Interviewer: The target is FAD synthase from Methanomicrobiales.

Target sequence: MIRVVATGTFDILHPGHLWYLEESAKLGDELYVIVARDANIRHKPRPVIPEEQRLVMVAALKPVTHAVLGDLEDMFRPIREIKPDIITLGCNQHFDPETLQKALEKQNIRAQVVRISEHSSSPFTSSRDIVRKIAELTHQRSQTRETKEQRECGAV

Starting minibinder: QPEYKVTGLIVKDGRYIFIVKEPDSKTRSAVIIKNDKLTFFEGDRSKVKKILFKKLSDDEAELRVIAR

The two are predicted to dock like this:
């Protein structure tokens, strides 16, 4: 049995996220996903979607076997518990694969690091692109006439 | 002809998973061989001229990935 770990924020989901997770899943038999905690995101804008909701959405994706929240203090704790054979990095993650490989070795973790290339031609490949588009549409609508959304998705 | 560098090998359940690095890249990719056939390649296959696999034992094998 080959176990793969993928990581990320997974804020507003888009096809780039699905591509990354589908390609990661092809490397093994089980795909675990570590979802970043809100408190641990310090180098980019705070996510729109809270961590518990991001976890639920990721866990529901077809390629995902299990999803877990990251650890608040020790990024390696979930990895030691999962005991993966492979850890995948997305193309937008700034971590150097060799640096992560060495850090894993120092932690006595025998997983191999693989970077998943971007091969998607999806129109949205980042959550920030989606947020920017929403802001643009909202500004245009406020200039014409404010229209309050009266429609809702399933209340049952 | 530049070659990918093989940096690791995982062998489980009759699968050979080679960890490779592209020439002139820090990226780490994966190549999966099962039943002496390529079953998965992570990355841009159009950059690859030739893949040569040689099984040495149930736990060891060699891979050469030759770039265009």

Designer: All structures and changes in binding described here are predictions, not measurements.

Interviewer: What does E42T do in the binder?

Designer: Predicted binding is much stronger, and this becomes the running best. The loop glutamate lay against the target's I116 and hydrogen-bonded to S117. Threonine keeps I116, bonds to S117 through its own backbone, and adds contact with the target's L27 and V114. A short, uncharged side chain probably suits this hydrophobic patch better.

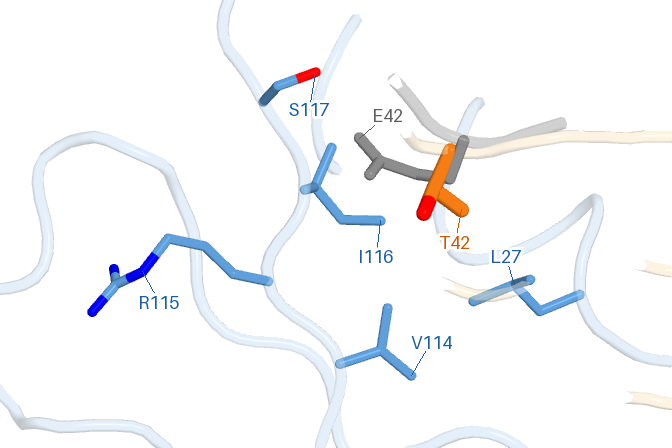
E42T near the target's L27, V114, I116 and S117, with the old side chain gray, the new one orange and target residues blue. Dashes in these pictures mark polar contacts in a single prediction; the text counts only contacts that most of the models share.

Interviewer: And F40M, on the fourth strand?

Designer: Predicted affinity decreases, so F40 stays. Both side chains rest on the target's helix at E23, K26 and L27. The contacts alone don't explain the drop, though a flat, rigid ring may cover that surface better than flexible methionine.

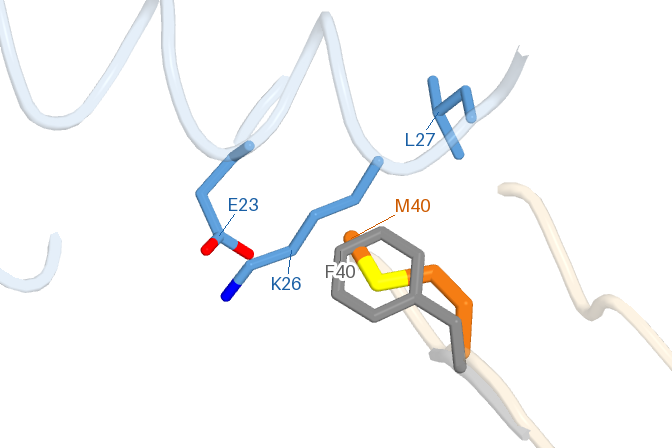
F40M beside the target's E23, K26 and L27.

Interviewer: What about I10L, R15H, I19E and I32A together?

Designer: That variant is far less likely to bind, by the model, and is dropped. It has no reliable docked arrangement. The original isoleucines touched the target's D85, I86, Q112 and L27, while R15 formed a salt bridge with its D29. Losing hydrophobic surface and a charge pair could both hurt, but no single mutation can be blamed.

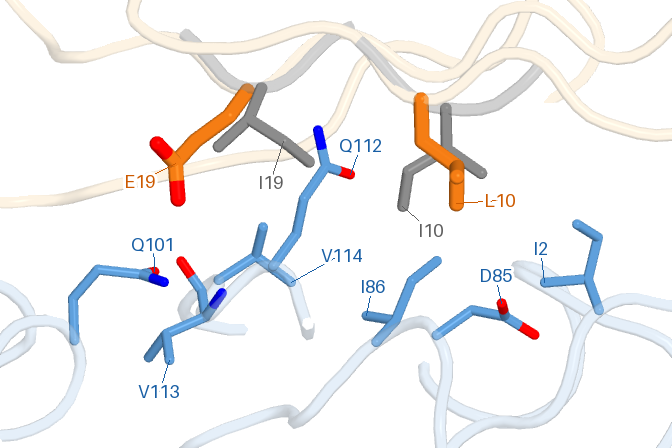
I10L and I19E near the target's D85, I86 and Q112.

Interviewer: How does T42Q compare with the running best?

Designer: It is predicted to destabilize the complex, so threonine remains. Glutamine hydrogen-bonds to the target's E23 and keeps I116, but gives up L27, V114 and the S117 bond. The binder's I19 picks up V114, apparently without compensating. Like glutamate, glutamine may be too long to settle here.

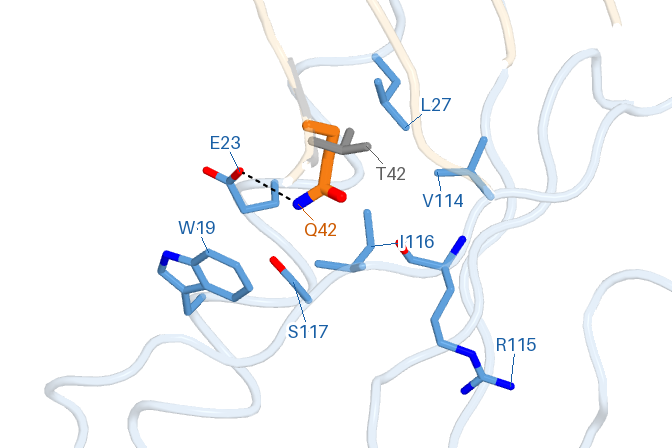
T42Q among the target's E23, L27, V114, I116 and S117.

Interviewer: And T42V?

Designer: Predicted binding is much weaker, and T42 again stays. Valine has nearly the same shape and still meets the target's L27 and I116, yet the V114 contact and the backbone bond to S117 disappear. Compactness therefore seems insufficient. Threonine's hydroxyl may help position the loop, though that is an inference.

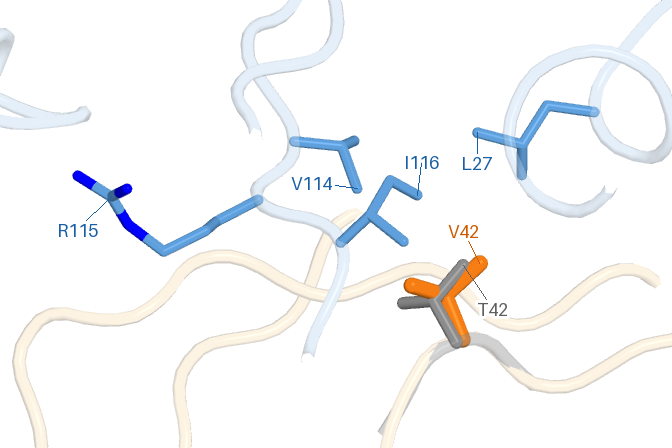
T42V beside the target's L27, V114 and I116.

Interviewer: What happens with K12R, on the first strand?

Designer: Predicted affinity increases, and R12 joins T42 in the running best. Lysine lay against the target's I2 and made a salt bridge with D85. Arginine does both, and also touches the target's M1 and hydrogen-bonds to its backbone. Its broad charged tip has more hydrogen-bond donors, which probably lets it serve both partners.

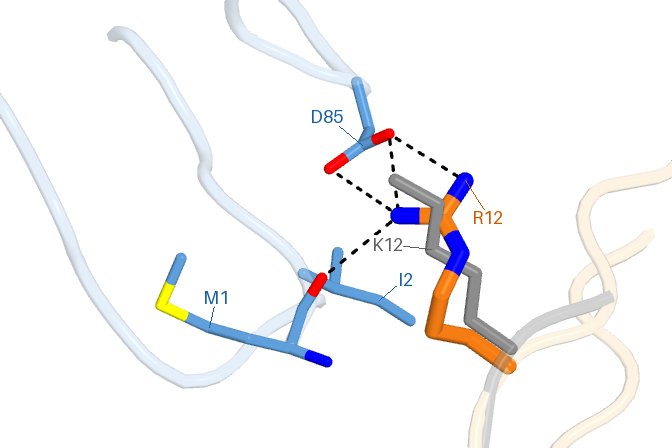
K12R with the target's M1, I2 and D85.

Interviewer: Suppose R12F, I17D, A30D and F40L come together?

Designer: By the model, binding becomes far less likely, and none is kept. No trustworthy complex emerges. Phenylalanine cannot replace R12's salt bridge, and leucine removes F40's ring. The aspartates put charge where I17 met the target's I2 and I86, and where A30 met its V114. Each is a plausible cost, but they can't be separated.

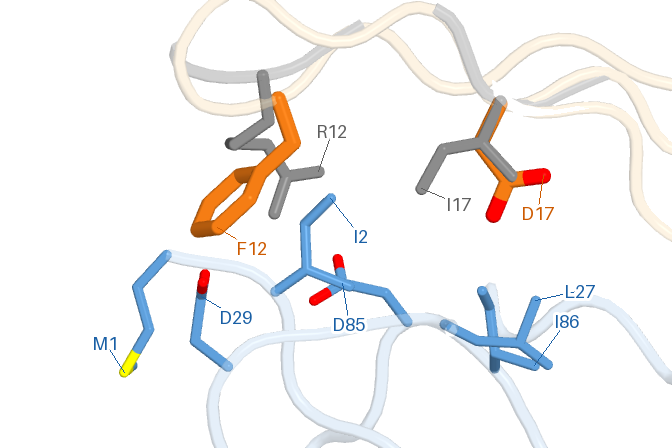
R12F and I17D laid onto the earlier design's pose, near the target's M1, I2, D85 and I86.

Interviewer: What about I19V, on the second strand?

Designer: Predicted binding is essentially unchanged, so the running best keeps I19. Valine retains the contact with the target's Q112 and gains V114, while the binder's T42 loses V114. That looks like an even trade.

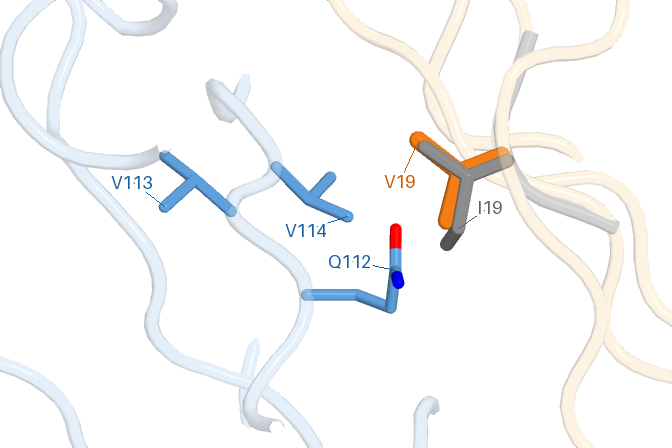
I19V beside the target's Q112 and V114.

Interviewer: And I19F?

Designer: Again predicted affinity holds about level, and isoleucine stays. The ring reaches the target's I86 and V114 as well as Q112. However, the binder's I10 loses I86 and Q112, and its I17 loses I86. The larger side chain seems mostly to take over its neighbors' work.

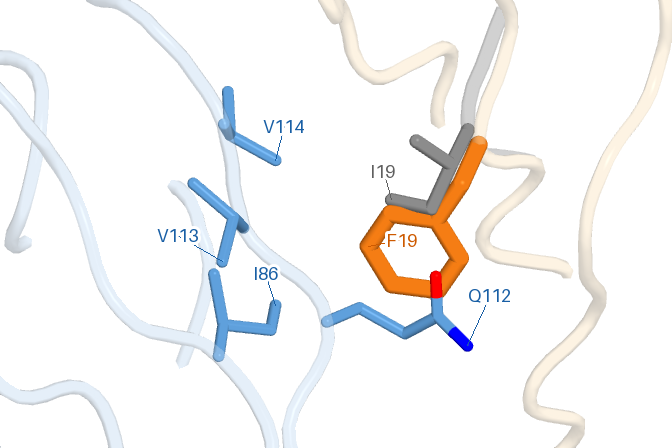
I19F near the target's I86, Q112 and V114.

Interviewer: What does G8D do on the first strand?

Designer: It is predicted to leave the complex about as stable, and isn't adopted. Glycine only grazed the target's Q112, whereas aspartate rests against it and accepts a hydrogen bond. Meanwhile the binder's I10 loses the target's D85 and Q112, and R12 no longer nestles against M1, which may cancel the gain.

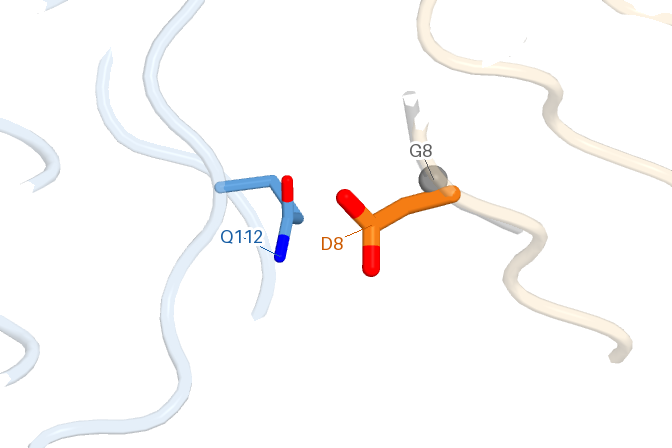
G8D next to the target's Q112.

Interviewer: How does R12V fare?

Designer: Predicted affinity decreases sharply, so arginine stays. Valine touches the target's M1 and I2 but makes neither the D85 salt bridge nor the M1 backbone bond. The binder's D13 also loses its bond to M1, and I10 loses D85 and Q112. Taken with lysine's result, this suggests the position needs length and positive charge.

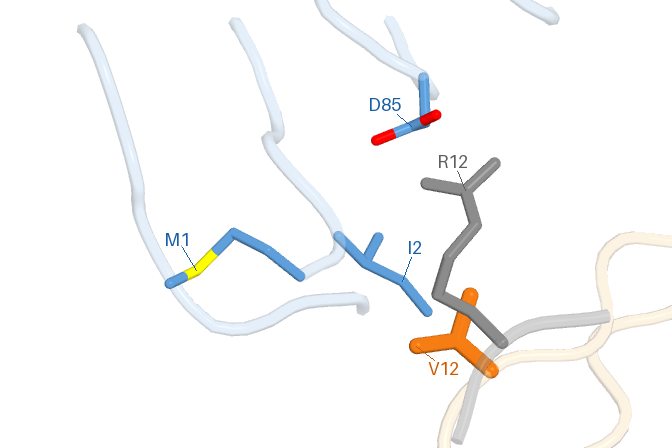
R12V with the target's M1, I2 and D85.

Interviewer: What about Q1M, T7V, V11P and K37E as one variant?

Designer: Predicted binding is stronger, and all four enter the running best. The contacts don't explain why. Binder positions 1, 11 and 37 have no lasting contact with the target before or after, and position 7 only brushes its Q112 either way. R12 even stops resting against the target's M1. An effect on the binder's own fold or charge is possible, but no mutation can be singled out.

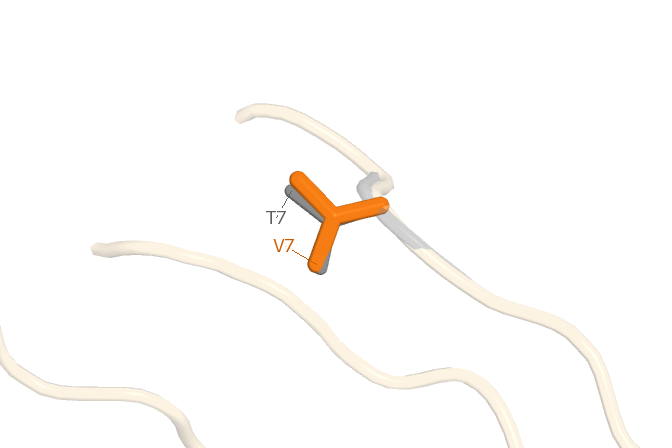
T7V, with no target residue close enough to be drawn.

Interviewer: And F40T?

Designer: This one is predicted to destabilize the complex, so F40 is retained. Threonine loses the target's E23 and only skims its K26 and L27. It is probably too short to cover the helix as the ring did.

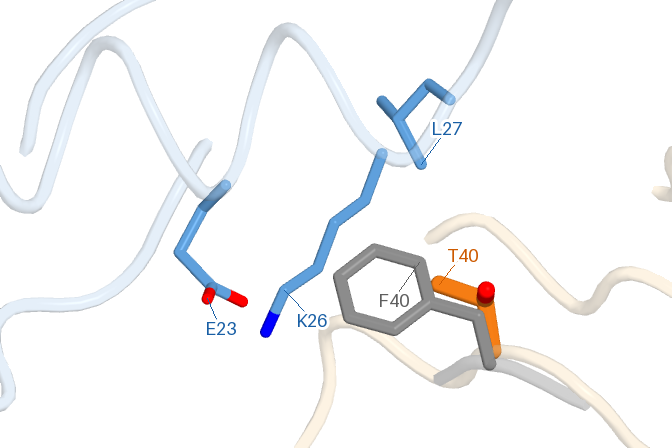
F40T facing the target's E23, K26 and L27.

Interviewer: What about K26W, in a loop of the binder?

Designer: The variant is about as likely to bind, by the model, and lysine stays. It made only glancing contact with the target's D96 and P97, and tryptophan finds no consistent partner. Extra bulk at this edge appears to add nothing.

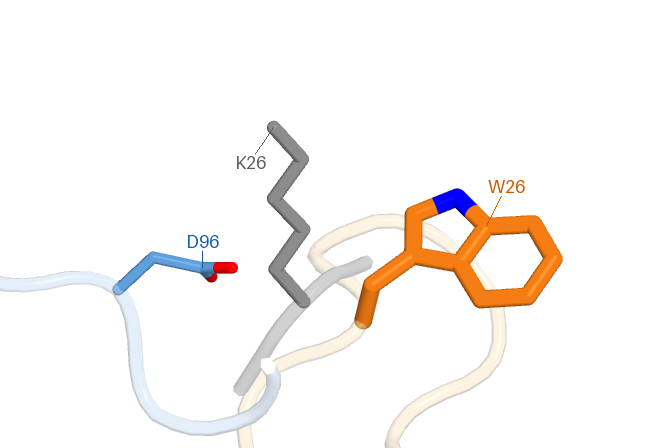
The binder's K26W near the target's D96.

Interviewer: How do G8K, I10V, R28E and F40W do together?

Designer: Predicted binding is far weaker, and the set is discarded. The model cannot place this variant with confidence. R28, on the third strand, had a salt bridge with the target's E98 and hydrogen bonds to Q101, Q112 and the backbones of V113 and R115. Glutamate would put like charge near E98, an obvious suspect. But the other mutations add a lysine near the target's Q112, shorten I10 and enlarge F40, so the cause stays open.

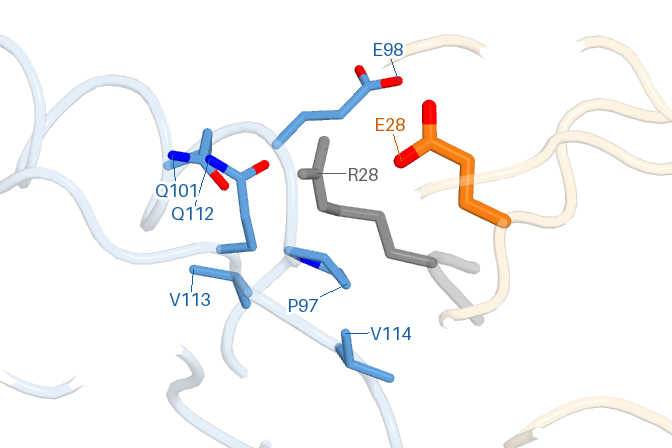
R28E among the target's E98, Q101, Q112 and V113.

Interviewer: And I32T, on the third strand?

Designer: Predicted affinity hardly moves, so I32 remains. Isoleucine sat against the target's L27, which threonine scarcely reaches, while the binder's R15 gains contact with the target's I2. Either that compensates, or position 32 contributes little.

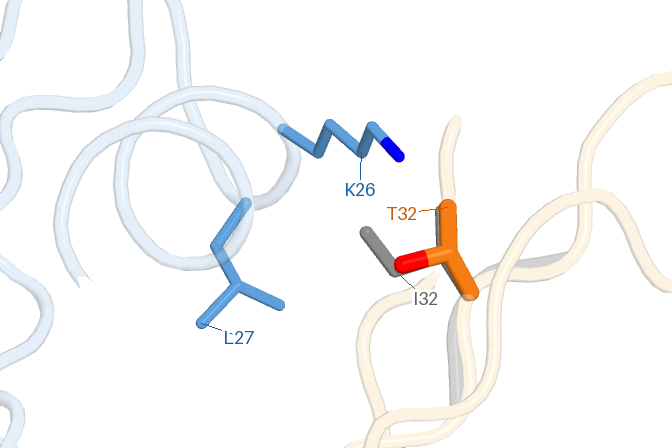
I32T beside the target's K26 and L27.

Interviewer: Which design is best overall?

Designer: The one carrying E42T, K12R, Q1M, T7V, V11P and K37E. Its predicted binding is much stronger than the starting design's, and its interface is modelled with confidence.

Final sequence: MPEYKVVGLIPRDGRYIFIVKEPDSKTRSAVIIKNDELTFFTGDRSKVKKILFKKLSDDEAELRVIAR

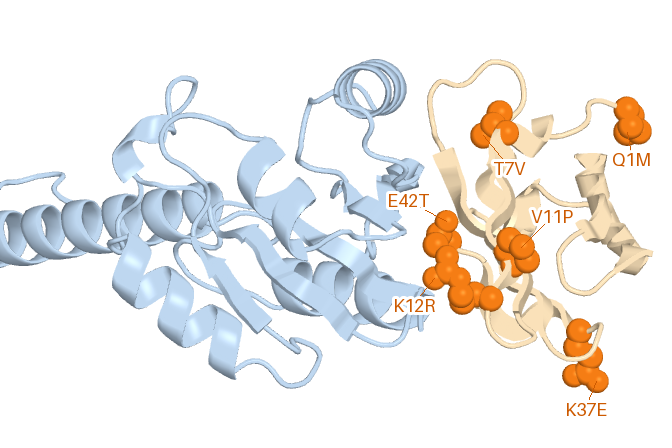
The final complex, with the target pale blue, the binder pale orange and side chains that differ from the start as orange spheres.

Interviewer: So what does this target want from a binder?

Designer: The predictions favor threonine at binder position 42, against the target's L27 and V114, with a backbone bond to S117. They favor arginine at 12, linking the target's D85 and M1 backbone, and phenylalanine at 40, covering its helix. R28 makes an extensive polar network, R15 and K21 pair with the target's D29 and E98, and I10, I17 and A30 supply hydrophobic contact, though none of these was changed alone. Position 19 accepts smaller or larger hydrophobic side chains, and 8, 26 and 32 each tolerate the one single mutation tried.

The predictions disfavor glutamate, glutamine or valine at 42, valine at 12, and methionine or threonine at 40. Acidic residues facing the target's hydrophobic patches or its E98 also look risky, although that evidence comes only from combined mutations.